The starting design is an antibody Fv directed at an Ig-like domain of human obscurin-like protein 1.

Target sequence: PPVHIVDPREHVFVHAITSECVMLACEVDREDAPVRWYKDGQEVEESDFVVLENEGPHRRLVLPATQPSDGGEFQCVAGDECAYFTVTIT

Starting design: VH: QVQLVQSGAEVKKPGASVKVSCKASGYTSINDAFHWVRQAPGQGLEWMGRIYLGFRSIKYAPRLQDRVTMTRDTSTSTVYMELSSLRSEDTAVYYCARVDTRTRGKKQYWGQGTTVTVSS VL: DVVMTQSPLSLPVTLGQPASISCKSSQSVVSSDGYSGLNWFQQRPGQSPRRLIYEISNRVSGVPDRFSGSGSGTDFTLKISRVEAEDVGVYYCMQHRGVPWTFGQGTRLEIK

Co-folded model of the target and the binder:
Amino acid sequence: PPVHIVDPREHVFVHAITSECVMLACEVDREDAPVRWYKDGQEVEESDFVVLENEGPHRRLVLPATQPSDGGEFQCVAGDECAYFTVTIT
Amino acid sequence: QVQLVQSGAEVKKPGASVKVSCKASGYTSINDAFHWVRQAPGQGLEWMGRIYLGFRSIKYAPRLQDRVTMTRDTSTSTVYMELSSLRSEDTAVYYCARVDTRTRGKKQYWGQGTTVTVSS
Amino acid sequence: DVVMTQSPLSLPVTLGQPASISCKSSQSVVSSDGYSGLNWFQQRPGQSPRRLIYEISNRVSGVPDRFSGSGSGTDFTLKISRVEAEDVGVYYCMQHRGVPWTFGQGTRLEIK
């Protein structure tokens, strides 16, 4: 069965200052739907510094304390749908 | 000055539970990761899990996930590790460690350790 | 899980002589964002572990310069250029690429 991204519906732009916490959020229409997160075309690897969370229909990528190198083009992919985020850290 | 202070030594019987606390003082960032690691007498180090003060993510070692629970109290900058259904093999020193996420782990802080003894 | 294998497990050394400890990982300890998660710890008798080296080769502040780390890929080395009496203890490598953390078995350094 297809899964849909309920939010965001438009490309999201995030600007943050080094050391700030950044949260990228995606809401899917099914609580059991898996998503994949990508940065600059590579699947994100979870660590102490890049945290993936699921809560009900919500899917989050958290950057607990950003550095300029955390900036880039992020995607949340659910089935055939994709949400896009451009993150700039200064 | 960052310090991690753990609760005192505990003696428990098999089947009981133990809850060890780890209080961070000085610098108090809710964004840092807190890890629990234990060391049985004469043995190496075994990772148990990781929790944050400010995020929902908790990871447990697969070997322990049915018996370990990690919680936190953000207002006191304290994390807790509770291990249930204790066995003699759980006798160990339990350490908490804080990874400074702002420095990408270049700074880490370790608590003094809490000795838990499980005996009949 | 990333398996960390140390050798030797027991290392008797004469005071003033060099010591070398090897650590091999079952897979790369470098994360996709370039973070090198290889650490070395020292545990003196009766004490908590103390971190000596982070990111393969960087000494933690306050660690004497006789300690050095090197390596790449899956092969890493901790060296002590001149062993002192205070260096007695157990040394662990540890990977912190992500979770779980995994540790080597430990190398017990003793003075002959």

Numbering is sequential along each chain. All structures and effects here are a model's predictions, plausible but untested by experiment.

The Fv sits on an acidic target loop. Heavy Ala33, His35, Arg50 and Tyr52 and light His96 surround target Asp48, while heavy Val99, Thr101 and Arg104 and light Tyr35 enclose target Phe49. Heavy Phe55 covers a nonpolar patch formed by target Cys21, Val62 and Pro64. Basic side chains form further salt bridges with target Glu45, Glu46, Glu55 and Asp70. This design is the first baseline.

## Mutant 1: light 31

Light Ser31Tyr enlarges a CDR-L1 residue that only grazes target Glu45. Predicted affinity decreases, and the baseline stays.

The tyrosine reaches target Phe49, but light Tyr35 loses its contact there. Light Asp33 gains a hydrogen bond to target Ser69. The new ring probably displaces an existing partner of target Phe49 instead of adding to its cover.

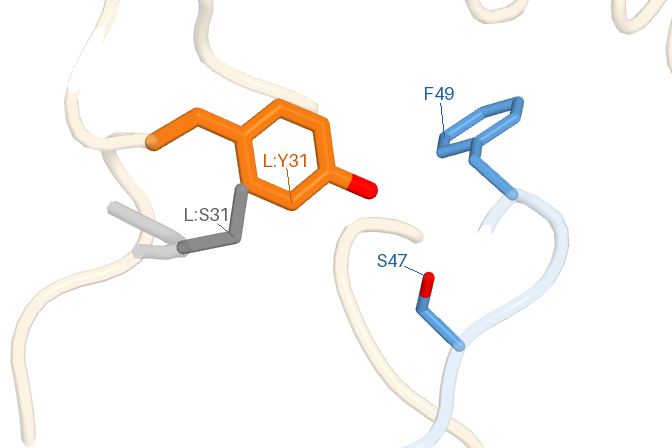
Light Ser31Tyr near target Ser47 and Phe49, with the old binder overlaid on the new pose, the old side chain gray, the new orange and the target blue. The close-ups each come from a single predicted structure, whose polar contacts are dashed; the text goes by what most predictions agree on, which may be fewer bonds.

## Mutant 2: heavy 102 and 107

Heavy Arg102Pro and Lys107Gly both alter CDR-H3. The arginine rests against target Ala65 and hydrogen-bonds through its backbone to target Gln67; the lysine has no steady contact. The mutant is a far poorer predicted binder and is dropped.

Proline keeps both local contacts, yet hydrogen bonds to target Asp48 and Glu53 vanish elsewhere. A rigid proline, a flexible glycine or both may reshape the loop and shift the fit.

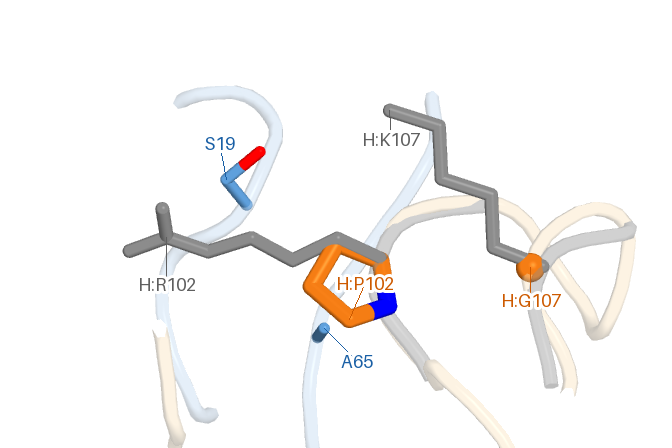
Heavy Arg102Pro and Lys107Gly, with target Ser19 and Ala65.

## Mutant 3: heavy 54, light 29 and 34

Heavy Gly54Ala, light Val29Ile and light Gly34Arg change residues with no lasting target contact. The set is predicted to be neutral and is not kept.

The new arginine merely brushes target Gln67. Heavy Arg56 gains a hydrogen bond to the backbone of target Asn54, while heavy Ser57 loses one to target Glu53. These shifts may cancel.

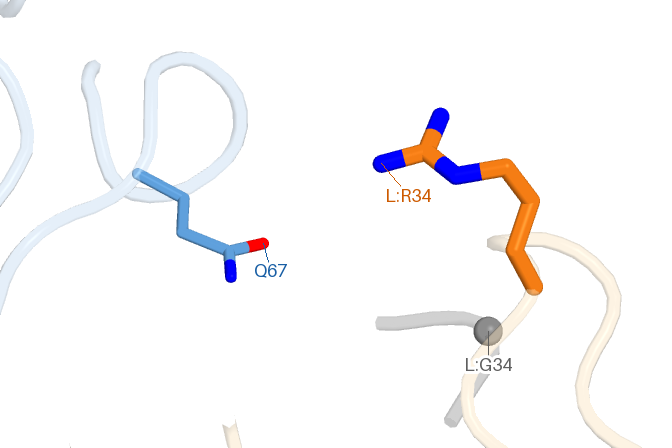
Light Gly34Arg near target Gln67, with the old binder overlaid on the new pose.

## Mutant 4: heavy 31, light 99

Heavy Asn31Lys replaces a CDR-H1 residue that touches target Pro64 and hydrogen-bonds to its backbone. Light Val99His replaces a CDR-L3 residue at the fringe of target Asp48. The pair underperforms in silico and is discarded.

Lysine retains those contacts and also bonds to the backbone of target Ser19. Histidine meets target Ser47 and hydrogen-bonds to target Asp48, which loses its salt bridge with heavy Arg50. Crowding around the aspartate may cost more than the new bonds return, though neither change is tested alone.

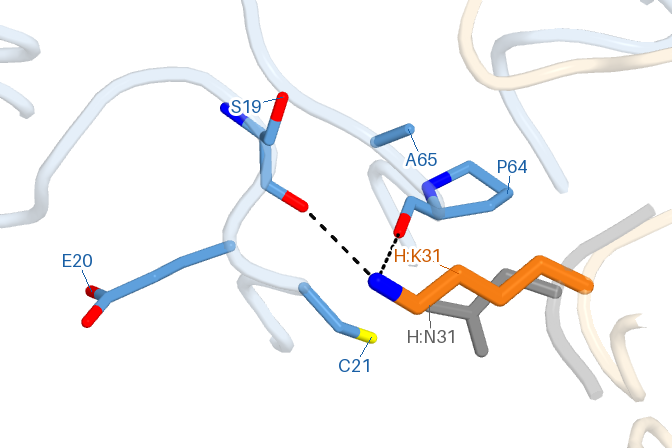
Heavy Asn31Lys among target Ser19, Glu20, Cys21, Pro64 and Ala65.

## Mutant 5: light 32

Light Ser32Arg lengthens a CDR-L1 residue that just reaches target Gln42 and Glu45. Predicted affinity increases slightly, making this the baseline.

Arginine lies along both residues, forms a salt bridge with target Glu45 and hydrogen-bonds to the backbone of target Glu43. Its reach and positive charge likely suit this acidic stretch.

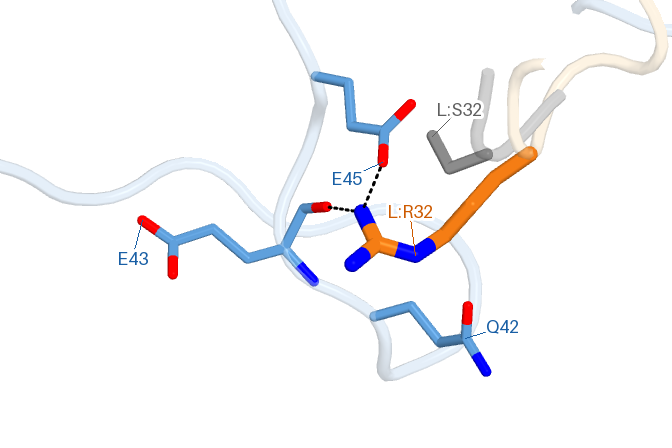
Light Ser32Arg beside target Gln42, Glu43 and Glu45.

## Mutant 6: heavy 55 and 101, light 31

Heavy Phe55Ile alters the residue over the nonpolar patch, heavy Thr101Ile a partner of target Phe49, and light Ser31His a faint contact with target Glu45. Predicted affinity holds about level, so the baseline stands.

Heavy Ile55 loses target Cys21, heavy Ile101 adds target Asp48 and Ala65, and light His31 bonds to the backbone of target Glu45 and Glu46. Heavy Arg56 loses its hydrogen bond to target Glu53. Gains and losses appear to balance.

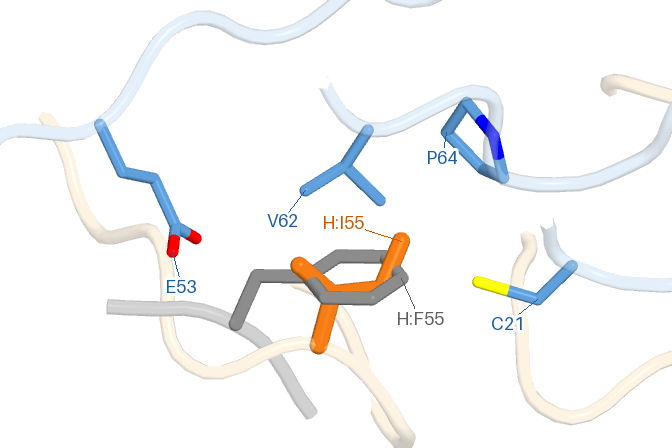
Heavy Phe55Ile with target Cys21, Glu53, Val62 and Pro64.

## Mutant 7: heavy 30 and 52

Heavy Ile30Leu changes a residue without a steady target partner. Heavy Tyr52Phe trims a CDR-H2 ring that lies against target Asp48 and Val51 and hydrogen-bonds to the aspartate's backbone. The mutant is a slightly better predicted binder, and both changes join the baseline.

Phenylalanine keeps the packing without the hydrogen bond, and leucine stays off the target. The hydroxyl seems dispensable, but the contacts do not explain the gain.

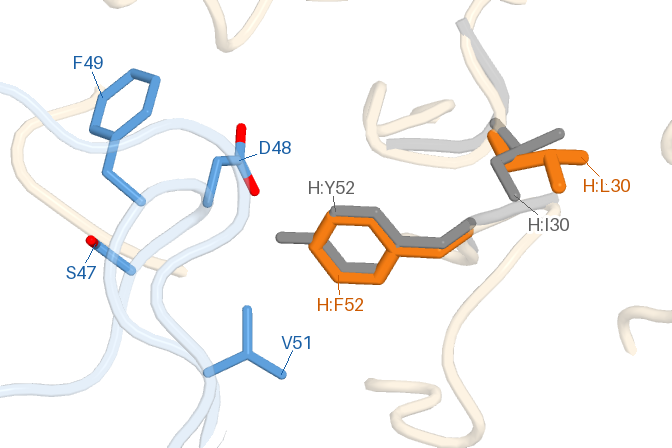
Heavy Tyr52Phe and Ile30Leu, with target Ser47, Asp48, Phe49 and Val51.

## Mutant 8: heavy 33

Heavy Ala33Tyr puts a ring where a CDR-H1 methyl group meets target Asp48. The change is predicted to be strongly deleterious, and alanine stays.

The model cannot place this mutant reliably, so its contacts are unknown. The space beside the aspartate is probably too tight for tyrosine.

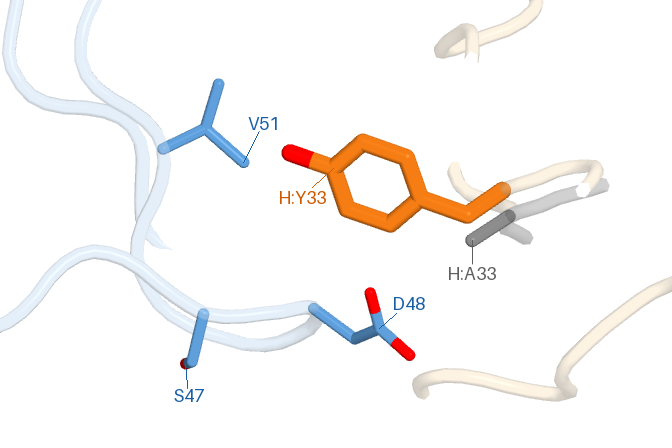
Heavy Ala33Tyr with target Ser47, Asp48 and Val51.

## Mutant 9: heavy 107, light 100

Heavy Lys107Asp reverses a charge in CDR-H3, and light Pro100Ser removes a proline from CDR-L3. Neither old residue consistently touches the target. The mutant slightly outperforms in silico and becomes the baseline.

The new residues also lack steady contacts, but light His96 gains a hydrogen bond to target Asp48, and light Arg97 and Val99 settle against target Glu45 and Glu46. Serine may let CDR-L3 fit more closely, although the two changes cannot be separated.

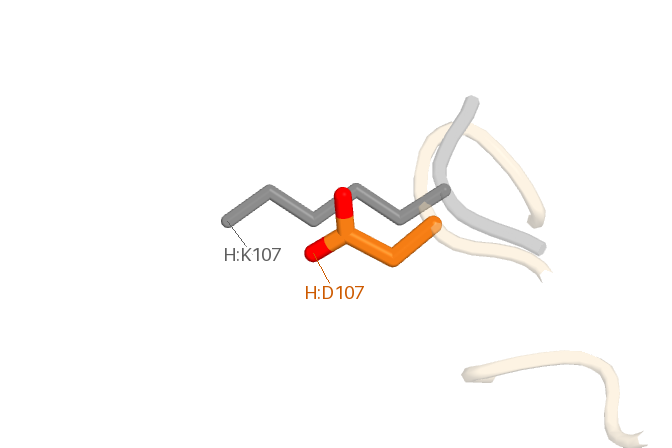
Heavy Lys107Asp, with no target residue near enough to draw.

## Mutant 10: light 31 and 36

Light Ser31Gly removes a side chain that skims target Glu45, and light Ser36Leu changes one with no stable contact. The pair is predicted to be neutral and is set aside.

Glycine still skims the glutamate, and leucine finds no partner. Heavy Arg104 adds a hydrogen bond to target Gln67, apparently to little effect.

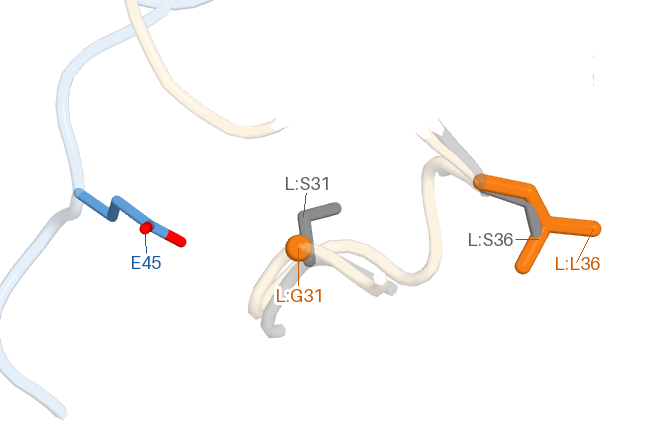
Light Ser31Gly and Ser36Leu, with target Glu45.

## Mutant 11: heavy 33 and 101

Heavy Ala33Arg replaces the methyl against target Asp48, and heavy Thr101Asn a residue touching target Phe49 and Pro64. Predicted affinity decreases sharply, and neither change is kept.

Arginine forms a salt bridge with target Asp48, and asparagine trades threonine's packing for a bond to that aspartate's backbone. However, heavy His35 loses its bond to the aspartate, heavy Phe55 leaves target Cys21, and heavy Arg56 loses its salt bridge with target Glu55. As with tyrosine, bulk at heavy 33 is a likely cause, though the asparagine may contribute.

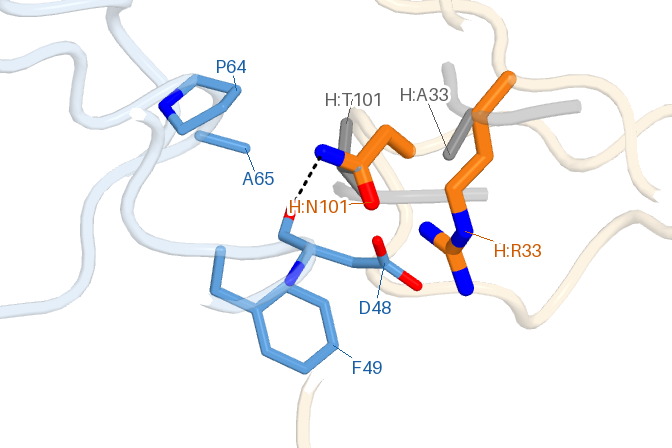
Heavy Thr101Asn and Ala33Arg, with target Asp48, Phe49, Pro64 and Ala65.

## Mutant 12: heavy 52, light 32

Heavy Phe52Tyr and light Arg32Ser restore starting residues. The phenylalanine contacts target Asp48 and Val51. The arginine now touches target Gln42 and hydrogen-bonds to target Glu43 and Glu45, without its earlier salt bridge. The mutant performs comparably in silico, leaving the baseline in place.

Tyrosine regains its bond to the backbone of target Asp48, while light His96 loses its own to that residue. Serine keeps the bond to target Glu45, which uses the binder's backbone. These exchanges may roughly offset each other.

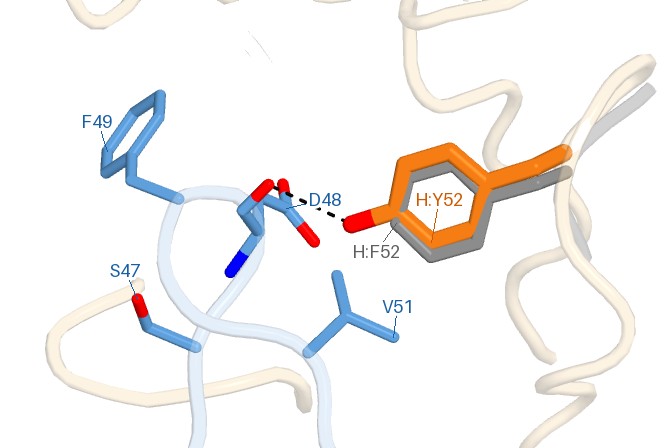
Heavy Phe52Tyr beside target Ser47, Asp48, Phe49 and Val51.

## Mutant 13: light 31, 36 and 101

Light Ser31Gly and Ser36Leu return alongside light Trp101Phe. Of the old residues, only light Ser31 brushes the target, at Glu45. Predicted affinity scarcely moves, and the set is not adopted.

None of the replacements adds a contact, which probably accounts for the flat result.

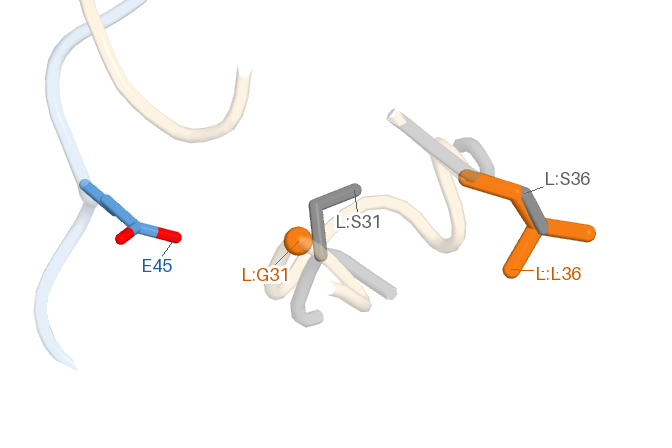
Light Ser31Gly and Ser36Leu, shown with target Glu45.

## Mutant 14: heavy 52 and 54, light 32

Heavy Phe52Tyr alters the ring on target Asp48 and Val51, light Arg32Ser the partner of target Gln42, Glu43 and Glu45, and heavy Gly54Ala a noncontacting position. The result is a similar predicted binder, so the baseline remains.

Tyrosine again bonds to the backbone of target Asp48, serine holds only target Glu45, and alanine gains no partner. The added methyl seems to matter little here.

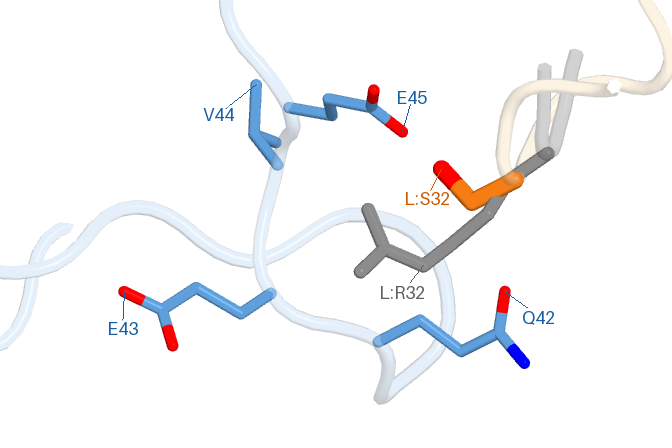
Light Arg32Ser beside target Gln42, Glu43, Val44 and Glu45.

## Mutant 15: heavy 52, light 101

Heavy Phe52Tyr, against target Asp48 and Val51, is paired with light Trp101Met, at a position without steady contact. The combination is predicted to be neutral and is not carried forward.

Tyrosine bonds to the backbone of target Asp48 but no longer lies against it, and methionine stays off the target. Heavy Arg102 gains a bond to target Gln67 as light Arg32 loses one to target Glu45, perhaps an even trade.

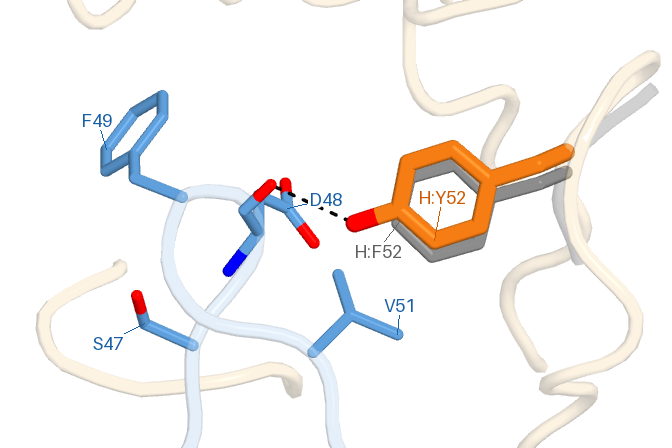
Heavy Phe52Tyr with target Ser47, Asp48, Phe49 and Val51.

## Mutant 16: heavy 29 and 54, light 36

Heavy Ser29Ala, heavy Gly54Ala and light Ser36Leu make three noncontacting loop positions more hydrophobic. Together they are predicted to be slightly beneficial, and all enter the baseline.

The contacts are unchanged and offer no explanation. The loops may be better supported in their bound shapes, but no single change can be credited.

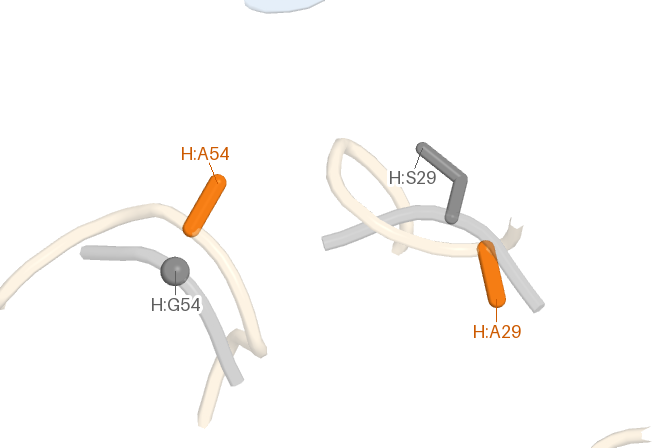
Heavy Ser29Ala and Gly54Ala, with no target residue close enough to show.

## Mutant 17: light 32

Light Arg32Ser alone shortens the residue touching target Gln42, Glu43 and Glu45. Predicted affinity is about the same, and the baseline keeps arginine.

Serine retains only the backbone-mediated bond to target Glu45, while heavy Ser57 gains a hydrogen bond to target Glu46. Arginine's early advantage may have faded along with its salt bridge.

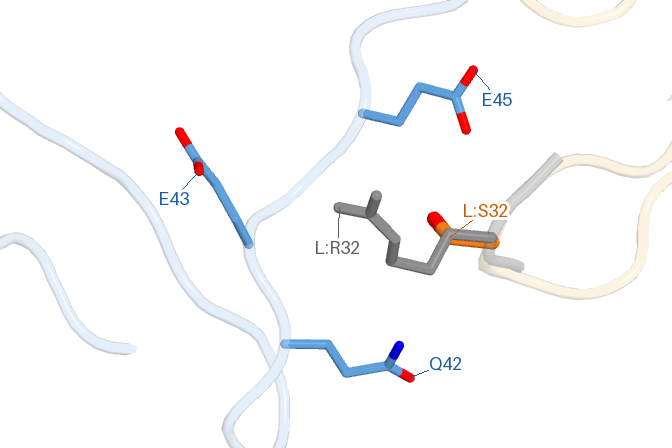
Light Arg32Ser near target Gln42, Glu43 and Glu45.

## The resulting design

The best design is mutant 16, carrying heavy Ser29Ala, Ile30Leu, Tyr52Phe, Gly54Ala and Lys107Asp, and light Ser32Arg, Ser36Leu and Pro100Ser. Although each accepted step is slight, it is a far better predicted binder than the start, with a confidently modelled interface.

Final design: VH: QVQLVQSGAEVKKPGASVKVSCKASGYTALNDAFHWVRQAPGQGLEWMGRIFLAFRSIKYAPRLQDRVTMTRDTSTSTVYMELSSLRSEDTAVYYCARVDTRTRGKDQYWGQGTTVTVSS VL: DVVMTQSPLSLPVTLGQPASISCKSSQSVVSRDGYLGLNWFQQRPGQSPRRLIYEISNRVSGVPDRFSGSGSGTDFTLKISRVEAEDVGVYYCMQHRGVSWTFGQGTRLEIK

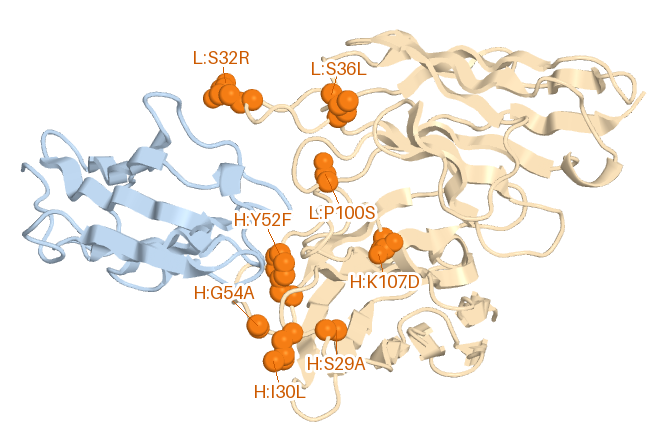
The final complex, with the target pale blue, the binder pale orange and side chains that differ from the start as orange spheres.

## What this target wants

The predictions favor an undisturbed pocket around target Asp48: a small residue at heavy 33, hydrogen-bonding histidines at heavy 35 and light 96, arginine at heavy 50, and either phenylalanine or tyrosine at heavy 52. Target Phe49 is covered by the nonpolar parts of heavy Val99, Thr101 and Arg104 and light Tyr35. The patch around target Pro64 takes a hydrophobic residue at heavy 55 and a hydrogen-bond donor at heavy 31.

Around this core, the favored designs keep basic side chains at heavy 56, 59 and 104 and light 97, facing target Glu55, Glu46, Asp70 and Glu45 respectively. Arginine at light 32 appears optional. Most predicted gains accompany changes outside the direct contacts.

The predictions disfavor bulk at heavy 33, even with a complementary charge, and tyrosine at light 31. They also disfavor heavy Arg102Pro with Lys107Gly, and heavy Asn31Lys with light Val99His. A new contact to target Asp48 or Phe49 seems a poor trade when it displaces an existing one.